# Design review: an antibody Fv against NAD kinase

The starting design is an antibody Fv that sits across a stretch of strand on NAD kinase (nadK) from Syntrophomonas wolfei subsp. wolfei.

Target: MKIILVNNRFKENTEKKAQEIAGQLSALNVEVIIDNGLDEPYAGTVDFIMVLGGDGTMLRAARRYGQRAIPVLGVNMGTVGFLSNIEINELAEYLPLILREEYSLEARMMLEVAVFQQQSLLTRVFCLNELLLRSNSPRMLSFALEISGQKLEPYRGDGLIVSTTTGSTAYSLSAGGPIADPQLDAFIVTPVASHIINKRPLVVSPEREISLHLLEEREAIIGIDGQIKMDFGAENRVLIKRAPHPLLMVNLKAKPFFTSIDRSLQRQ

Starting design: VH: QVQLQQWGAGLLKPSETLSLTCAVYGGSFSGYYWSWIRQPPGKGLEWIGEIYHEGDTNYNPSLKSRVTISVETSKNQFSLKLSSVTAADTAVYYCAREGLTKWTPYGMDVWGRGTLVTVSS VL: DIEMTQSPDSLAVSLGERATINCRSSQSVLYRSYNKNYLAWYQQNPGQPPKLLIYWASTRESGVPDRFSGSGSGTDFTLTISSLQAEDVAVYYCQQYYTTPRTFGQGTKVEIK

Predicted complex (target, then binder):
């Protein structure tokens, strides 16, 4: 059995704890690959991914490994978020179940984001929470939103968020979007400081294709999960679709989404 | 390893339609752009166009009015049709994959062996 | 369209000596957000399809010998063969994939002197 152990050595460093857990797993004849964010993602075959940290570390793991259909377990190292399942002090209790594969999986929709220079692909990335289009200057953006080829009235404002239901509790919520059940597959399209009357958040079928482009030359940025930043200009376009594979989140401990909302939101 | 196998008629008369097919073996068809490129004898390379596995196309503007690229995803195949051919369309035609790694494209990393198509004068 | 211009059109180099091929694009092919040039180099042996040598201007494709190197950024690029070998006799093409249409340089024929 081969496991990737994901941590973030630059935030409340978990490196010592990751080495301790790697040692415990090795003593059980489990091969462990450590991904601390400094090296390229491991390209070889693995059976399981264990994420040590908060929601930010889970987001990175999802972007790196989420399209590989590998079970991913979130292990909280202090601050409870939306994406951890068990606490670090519970790991020894649950480790036998992990090794016997006695757990359930919860599928979480991901976004596939493709950025173009005119018609030429510049990059294709995946994200768990959201894409943010925003102004990179004091000036408002004027931009077009298309949903499956249907052109909406132009937007004017600070930007737009296209999120998954998992991302409904992140930037989308702060911008006025709804909290969504993460078991639903949907896009949530939330304007940011819209200047146009009646630009309300939209909940959109995951089968739709969402396209964004600027209508004027402006300094703009595409943000992915609040962690990747890409310049975005008048010759660029972004296409957003449901990713081919969901993130497969391991469920060892019952953590009902609705009964835990207030506690989890206090940590954001 | 990913391999491309291509086939089609090699001798055409003027005004006929060139038709070539490329099959993908040993790897994923999904997630890639698939290209056609041609090379007239003794000359350089000309990109004809590309298709995404879901059917979106981009064509060289110089050929756009005569080119159709299509995909048969269930067979891991894509094809080229070039209508109204003339002697100027005589070339070796290649299929190729647009490579993608680390979330970015990196050029055409796998090529077919090429098919010589001759258009009689 | 981004025009790709190679120089020289042909090059004769003694075995073991350095071969240098230049490529210029009419527009930048640098994706600044990733700091990567969307520029590739291909080798084409007689009667064979092109083979990818270098991508992102300077990254060697798997299996390409260390004697091949790429450099440059923006609009000016160089392919260098540090010690020419007999099997390196071929035509070399640069190609941009920053925008559509994809465009190739006219090619540089490398021969043994």
């Amino acid at each position: 059995m081969k496991i990737i152990l994901v941590n973030n050595r630059f935030k409340e460093n978990t490196e010592k704890k990751a080495q301790e857990i790697a040692g415990q797993l090795s003593a059980l004849n489990v091969e462990v690959i450590i991904d601390n964010g400094l090296d390229e993602p491991y390209a070889g075959t693995v059976d399981f991914i264990m994420v040590l940290g908060g929601d930010g570390t889970m987001l990175r793991a999802a972007r790196r490994y989420g399209q590989r259909a590998i079970p991913v377990l979130g292990v909280n190292m202090g601050t409870v978020g939306f994406l951890s399942n068990i606490e670090i002090n519970e790991l020894a209790e649950y480790l036998p179940l992990i090794l016997r594969e006695e757990y359930s999986l919860e599928a979480r929709m991901m976004l596939e984001v493709a950025v173009f220079q005119q018609q030429s692909l510049l990059t294709r990335v995946f994200c768990l929470n959201e894409l943010l289009l925003r102004s990179n200057s004091p000036r408002m953006l004027s931009f077009a939103l298309e949903i499956s080829g249907q052109k909406l009235e132009p937007y004017r404002g600070d930007g737009l968020i296209v999120s998954t239901t998992t991302g409904s509790t992140a930037y989308s919520l702060s911008a006025g979007g709804p909290i969504a059940d993460p078991q639903l597959d949907a896009f949530i399209v939330t304007p940011v400081a819209s200047h146009i009357i009646n630009k309300r958040p939209l909940v959109v079928s995951p089968e739709r294709e969402i396209s964004l482009h600027l209508l004027e030359e402006r300094e703009a940025i595409i943000g992915i999960d609040g962690q990747i930043k890409m310049d975005f200009g008048a010759e660029n376009r972004v296409l957003i679709k449901r990713a081919p594979h969901p993130l497969l989140m391991v469920n060892l401990k019952a953590k009902p989404f609705f009964t835990s909302i207030d506690r989890s939101l206090q940590r954001q | 390893q990913v391999q491309l196998q291509q086939w089609g008629a090699g001798l055409l008369k003027p005004s006929e339609t060139l038709s070539l097919t490329c099959a993908v073996y040993g790897g994923s068809f999904s997630g890639y752009y698939w290209s056609w490129i041609r090379q007239p004898p003794g000359k350089g390379l000309e990109w004809i166009g590309e298709i995404y596995h879901e059917g979106d196309t981009n064509y060289n503007p110089s050929l756009k009015s005569r080119v159709t690229i299509s995909v048969e995803t269930s067979k891991n195949q894509f094809s080229l049709k070039l209508s109204s051919v003339t002697a100027a369309d005589t070339a070796v035609y290649y299929c190729a994959r647009e490579g993608l790694t680390k979330w970015t494209p990196y050029g055409m990393d796998v090529w077919g062996r090429g098919t010589l198509v001759t258009v009689s004068s | 369209d981004i025009e790709m211009t190679q120089s020289p059109d042909s090059l004769a180099v003694s075995l073991g000596e350095r071969a240098t091929i230049n490529c210029r694009s009419s527009q930048s092919v640098l994706y600044r957000s990733y700091n990567k040039n969307y520029l590739a180099w291909y080798q084409q042996n007689p009667g064979q399809p092109p083979k990818l040598l270098i991508y992102w201007a300077s990254t060697r494709e798997s299996g390409v010998p260390d004697r091949f190197s790429g450099s440059g950024s923006g609009t000016d690029f160089t392919l260098t063969i540090s010690s020419l070998q007999a099997e390196d006799v071929a035509v070399y093409y640069c190609q941009q994939y920053y925008t559509t249409p994809r465009t190739f340089g006219q090619g540089t024929k490398v021969e043994i002197k």

Numbering runs sequentially along each chain, not by an antibody scheme. Every structure and binding effect here is computed, not measured.

The site centers on target Q117 through V125. Light-chain Y31, Y38 and Y98 surround target L122, while light-chain R102 hydrogen-bonds to target S120. Heavy-chain Y33 rests against target L121, and heavy-chain Y52 and W103 hold target R124, the latter through a backbone-to-backbone hydrogen bond. Farther out, heavy-chain E54 forms a salt bridge with target K241, and heavy-chain K102 lies against target loop residue E40.

## 1. Heavy-chain E50Q and light-chain T99K

With these two mutations, computed binding stays about level. Heavy-chain position 50 makes no lasting target contact either way. Light-chain K99, in CDR-L3, trades the threonine's hydrogen bond to target Q118 for packing against Q117 and a salt bridge with E235. The starting design stays.

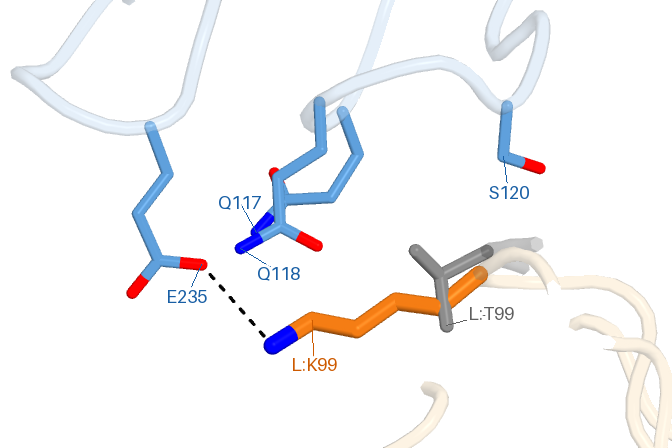
Light-chain T99K near target Q117, Q118, S120 and E235, with the old side chain gray, the new one orange and target residues blue. The close-ups each come from a single predicted structure, whose polar contacts are dashed; the text counts only contacts that most of the models share.

## 2. Light-chain T99K

This mutation alone sends computed binding sharply down. The salt bridge forms again, but packing elsewhere against target L122, T123 and M230 is lost, which may outweigh it. The contacts do not explain why the previous variant, with heavy-chain E50Q, escapes this drop.

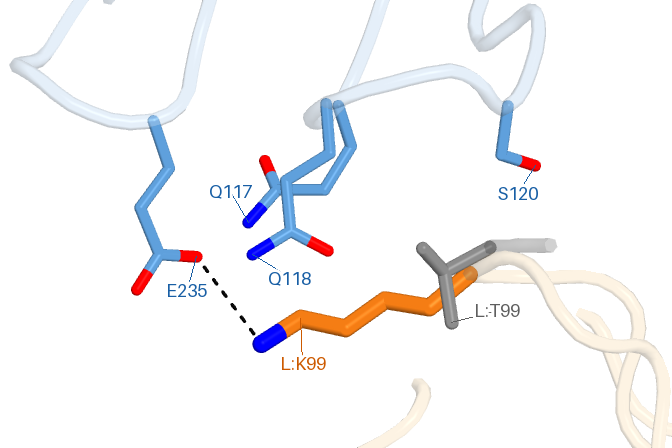
Light-chain T99K with target Q117, Q118, S120 and E235.

## 3. Heavy-chain K102H

Histidine at this CDR-H3 position leaves computed binding about the same. It only grazes target E40, where lysine packs. Light-chain R32 gains a salt bridge with target D231, but some contacts with target T123, R124 and M230 disappear. The mutation is not kept.

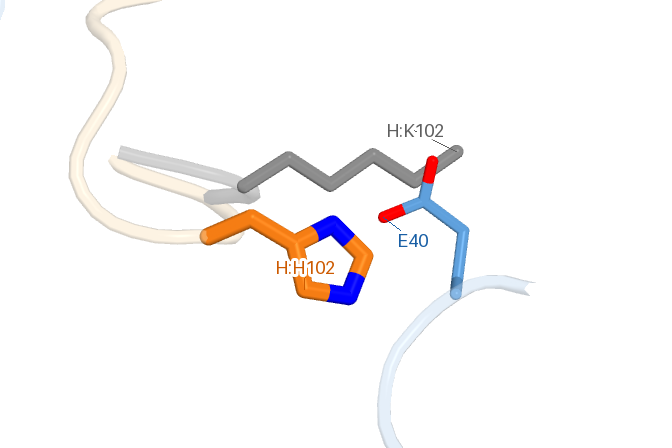
Heavy-chain K102H beside target E40.

## 4. Heavy-chain E50Q and K102Q

Computed binding goes up, making this variant the best design so far. Heavy-chain Q102 keeps the packing against target E40, suggesting that a positive charge is unnecessary there. Heavy-chain Q50 has no steady target partner, while heavy-chain P105 gains contact with target L121. Neither mutation can be credited alone.

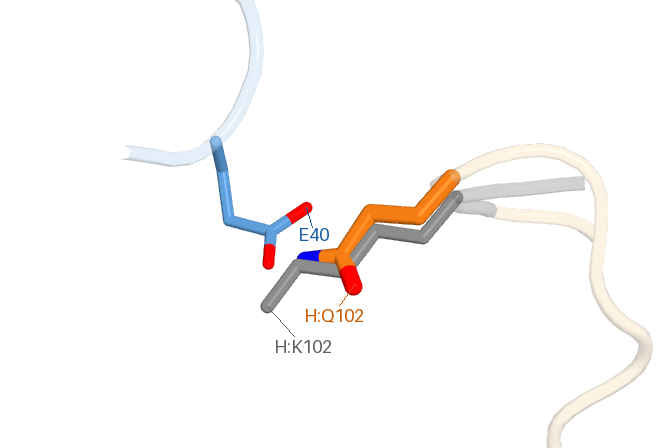
Heavy-chain K102Q beside target E40.

## 5. Heavy-chain N58L, Q102Y, W103E and P105I

Together these take computed binding far down, and the variant is discarded. Heavy-chain Y102 reaches target P41 and R64, but heavy-chain E103 loses the tryptophan's backbone pairing with target R124 and its packing against F126. Heavy-chain L58 cannot make asparagine's hydrogen bond to the target Q119 backbone, and heavy-chain I105 only brushes target L121, where proline covers L121 and L122. The salt bridge to target K241 also goes. A poorer fit along the strand is the likely cause, though no single mutation is isolated.

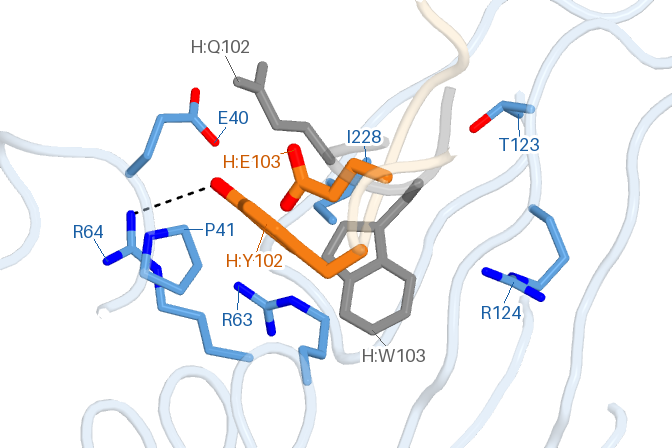
Heavy-chain W103E and Q102Y with target residues including E40, P41, R64, T123 and R124.

## 6. Heavy-chain Q50E, T101K and Q102H, and light-chain N35Y

This set moves computed binding up and becomes the best design so far. Heavy-chain H102 now hydrogen-bonds to target E40 as well as packing against it, a natural pairing of a ring NH with a carboxylate. Heavy-chain T104 gains a hydrogen bond to target T123. The other mutated positions make no lasting target contact. They may help position the loops, since histidine alone brings no gain in variant 3.

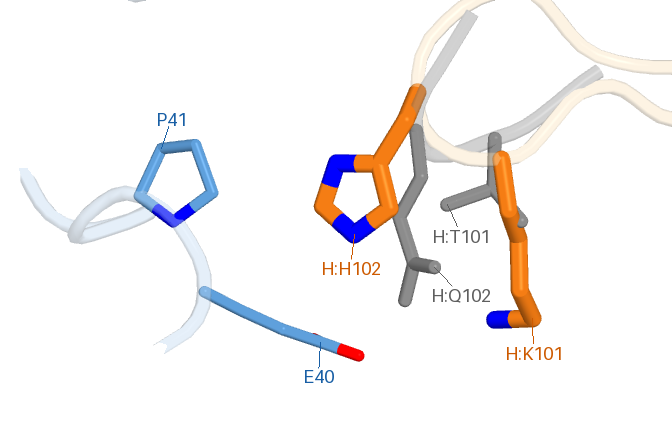
Heavy-chain Q102H and T101K with target E40 and P41.

## 7. Heavy-chain H102Q

Returning to glutamine hardly changes computed binding. It merely skims target E40, P41 and R124, so the histidine's hydrogen bond seems not to account for the previous gain by itself. Histidine stays.

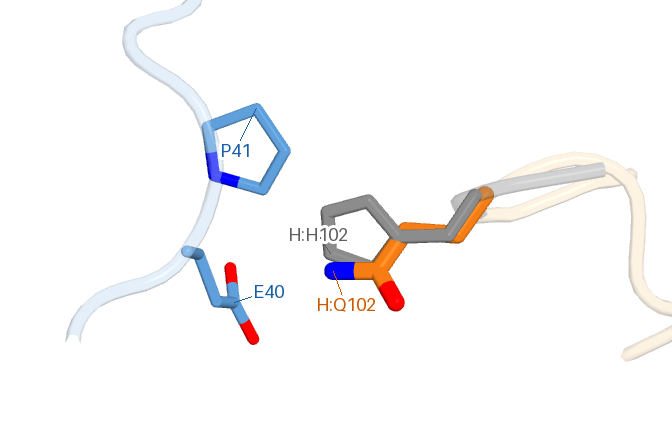
Heavy-chain H102Q beside target E40 and P41.

## 8. Heavy-chain E54W and light-chain T100Q

Computed binding goes down with this pair. In CDR-H2, tryptophan removes a negative charge near target E209, but replaces the salt bridge to K241 with packing alone. Light-chain Q100 contacts target S120 much as threonine does. Heavy-chain N58 and P105 also lose contacts with target Q119 and L122, respectively. The missing salt bridge is a plausible cause, but it is not tested separately.

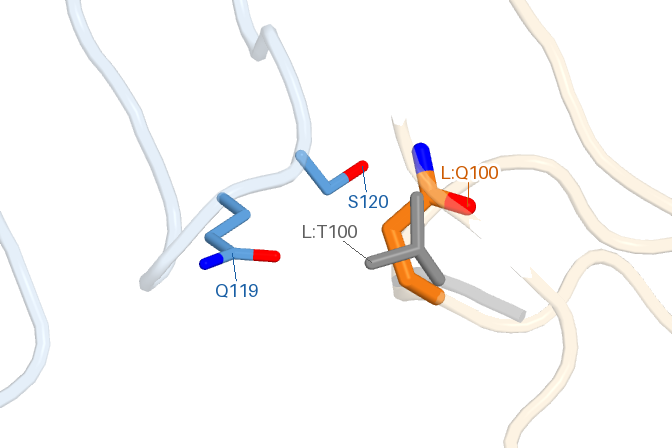
Light-chain T100Q beside target Q119 and S120.

## 9. Heavy-chain H102Q and light-chain T100L

These mutations leave computed binding essentially unchanged and are not carried forward. Heavy-chain Q102 hydrogen-bonds to target E40 but lacks the ring's packing. Light-chain L100 extends its contact from target S120 to Q119, while heavy-chain N58 loses its hydrogen bond to that glutamine's backbone.

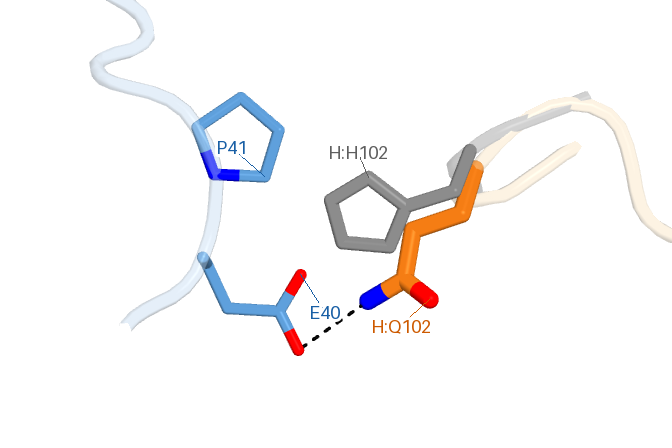
Heavy-chain H102Q with target E40 and P41.

## 10. Heavy-chain S35T, and light-chain Y35N and T100V

Computed binding holds about steady, so the best design so far stands. Position 35 has no persistent target contact in either chain. Light-chain V100 adds packing against target Q119, while heavy-chain P105 loses its contact with target L122, possibly offsetting it.

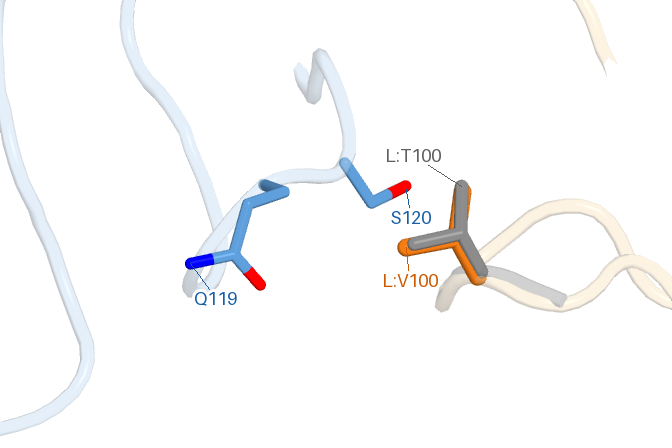
Light-chain T100V beside target Q119 and S120.

## 11. Heavy-chain E50Q

On its own, this mutation makes little difference to computed binding. Neither the charged nor the neutral side chain steadily engages the target, and glutamate is retained.

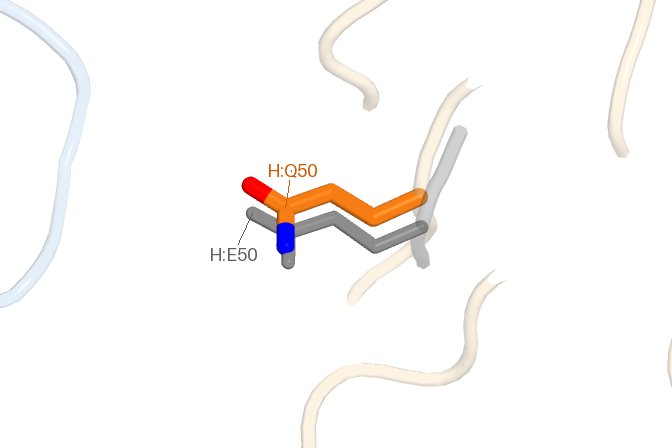
Heavy-chain E50Q, with no target residue close enough to be drawn.

## 12. Light-chain T100L

Leucine nudges computed binding slightly up, and this variant becomes the best design so far. Its longer, nonpolar side chain lies against target Q119 as well as S120. That added surface may just outweigh the lost hydrogen bond between heavy-chain N58 and target Q119, although similar packing yields no net gain in variants 9 and 10.

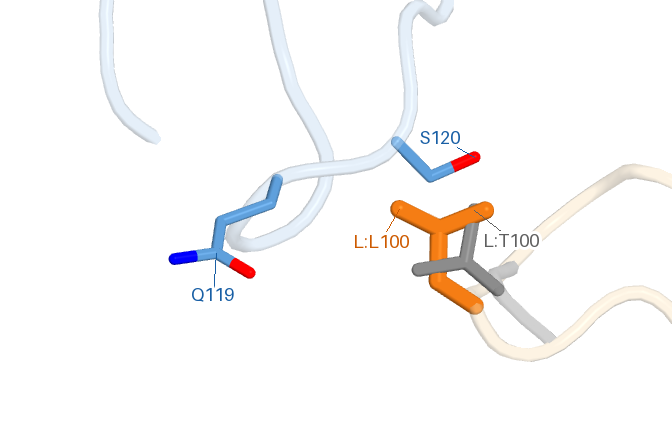
Light-chain T100L beside target Q119 and S120.

## 13. Heavy-chain D56E, and light-chain Y35N and L100T

There is no clear shift in computed binding, and the mutations are set aside. Light-chain T100 gives up packing against target Q119 as heavy-chain N58 recovers its hydrogen bond. Heavy-chain E56 brings a negative charge close to target E209, and light-chain position 35 still lacks a steady partner.

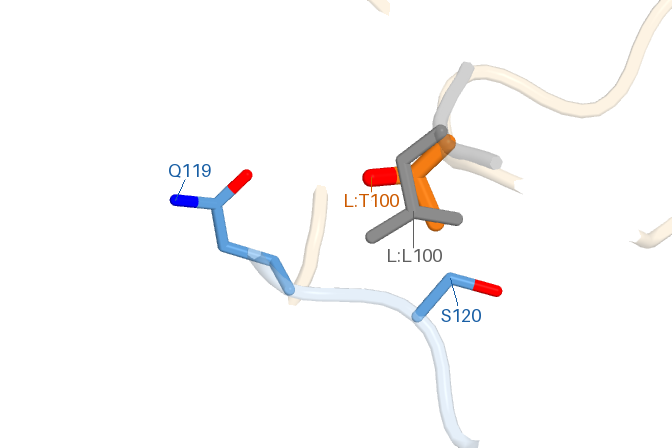
Light-chain L100T beside target Q119 and S120.

## 14. Light-chain Y34L

Computed binding is about the same after this CDR-L1 mutation. Leucine keeps the packing against target T123 but loses the tyrosine's hydrogen bond to it and its contact with target M230. Light-chain Y98 gains a hydrogen bond to target Q117, which may compensate. Tyrosine stays.

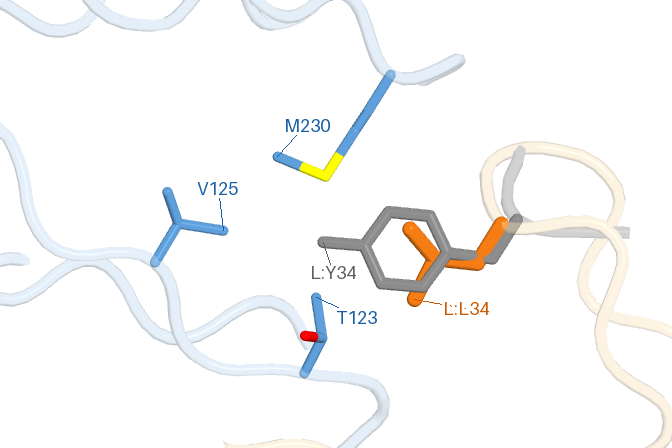
Light-chain Y34L with target T123, V125 and M230.

## The final design and what this target wants

Variant 12 is the best overall, carrying heavy-chain T101K and K102H and light-chain N35Y and T100L. Its computed binding is far above that of the start, and its interface is predicted with confidence.

Final design: VH: QVQLQQWGAGLLKPSETLSLTCAVYGGSFSGYYWSWIRQPPGKGLEWIGEIYHEGDTNYNPSLKSRVTISVETSKNQFSLKLSSVTAADTAVYYCAREGLKHWTPYGMDVWGRGTLVTVSS VL: DIEMTQSPDSLAVSLGERATINCRSSQSVLYRSYYKNYLAWYQQNPGQPPKLLIYWASTRESGVPDRFSGSGSGTDFTLTISSLQAEDVAVYYCQQYYTLPRTFGQGTKVEIK

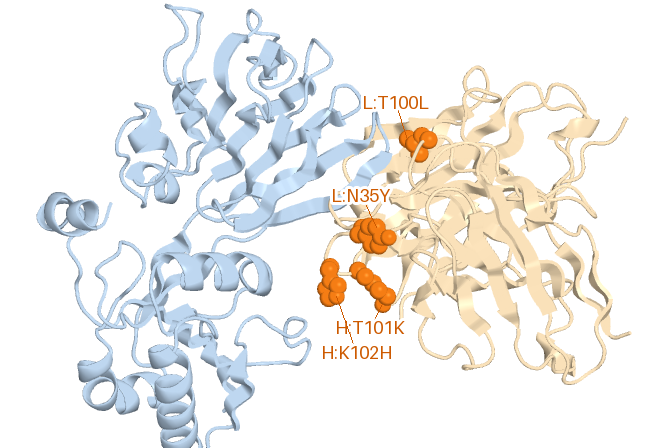
The final complex, with the target pale blue, the binder pale orange and side chains that differ from the start as orange spheres.

The predictions favor a binder that covers target S120 through R124. Heavy-chain Y33 and P105 and light-chain Y31, Y38 and Y98 supply rings against target L121 and L122. Light-chain R102 hydrogen-bonds to target S120, and aromatic heavy-chain Y52 and W103 hold target R124. Most of these positions are never varied, so their roles rest on modelled contacts.

Around that core, the predictions favor histidine or glutamine at heavy-chain 102, facing target E40, and slightly prefer leucine at light-chain 100. An acid at heavy-chain 54, opposite target K241, appears worth keeping. Heavy-chain K101 and light-chain Y35 arrive with a gain, but neither has a demonstrated role.

The predictions argue against introducing lysine alone at light-chain 99, and against replacing heavy-chain N58, W103 and P105 together. In both cases, new outlying contacts come with lost packing on the central strand, and computed binding goes sharply down.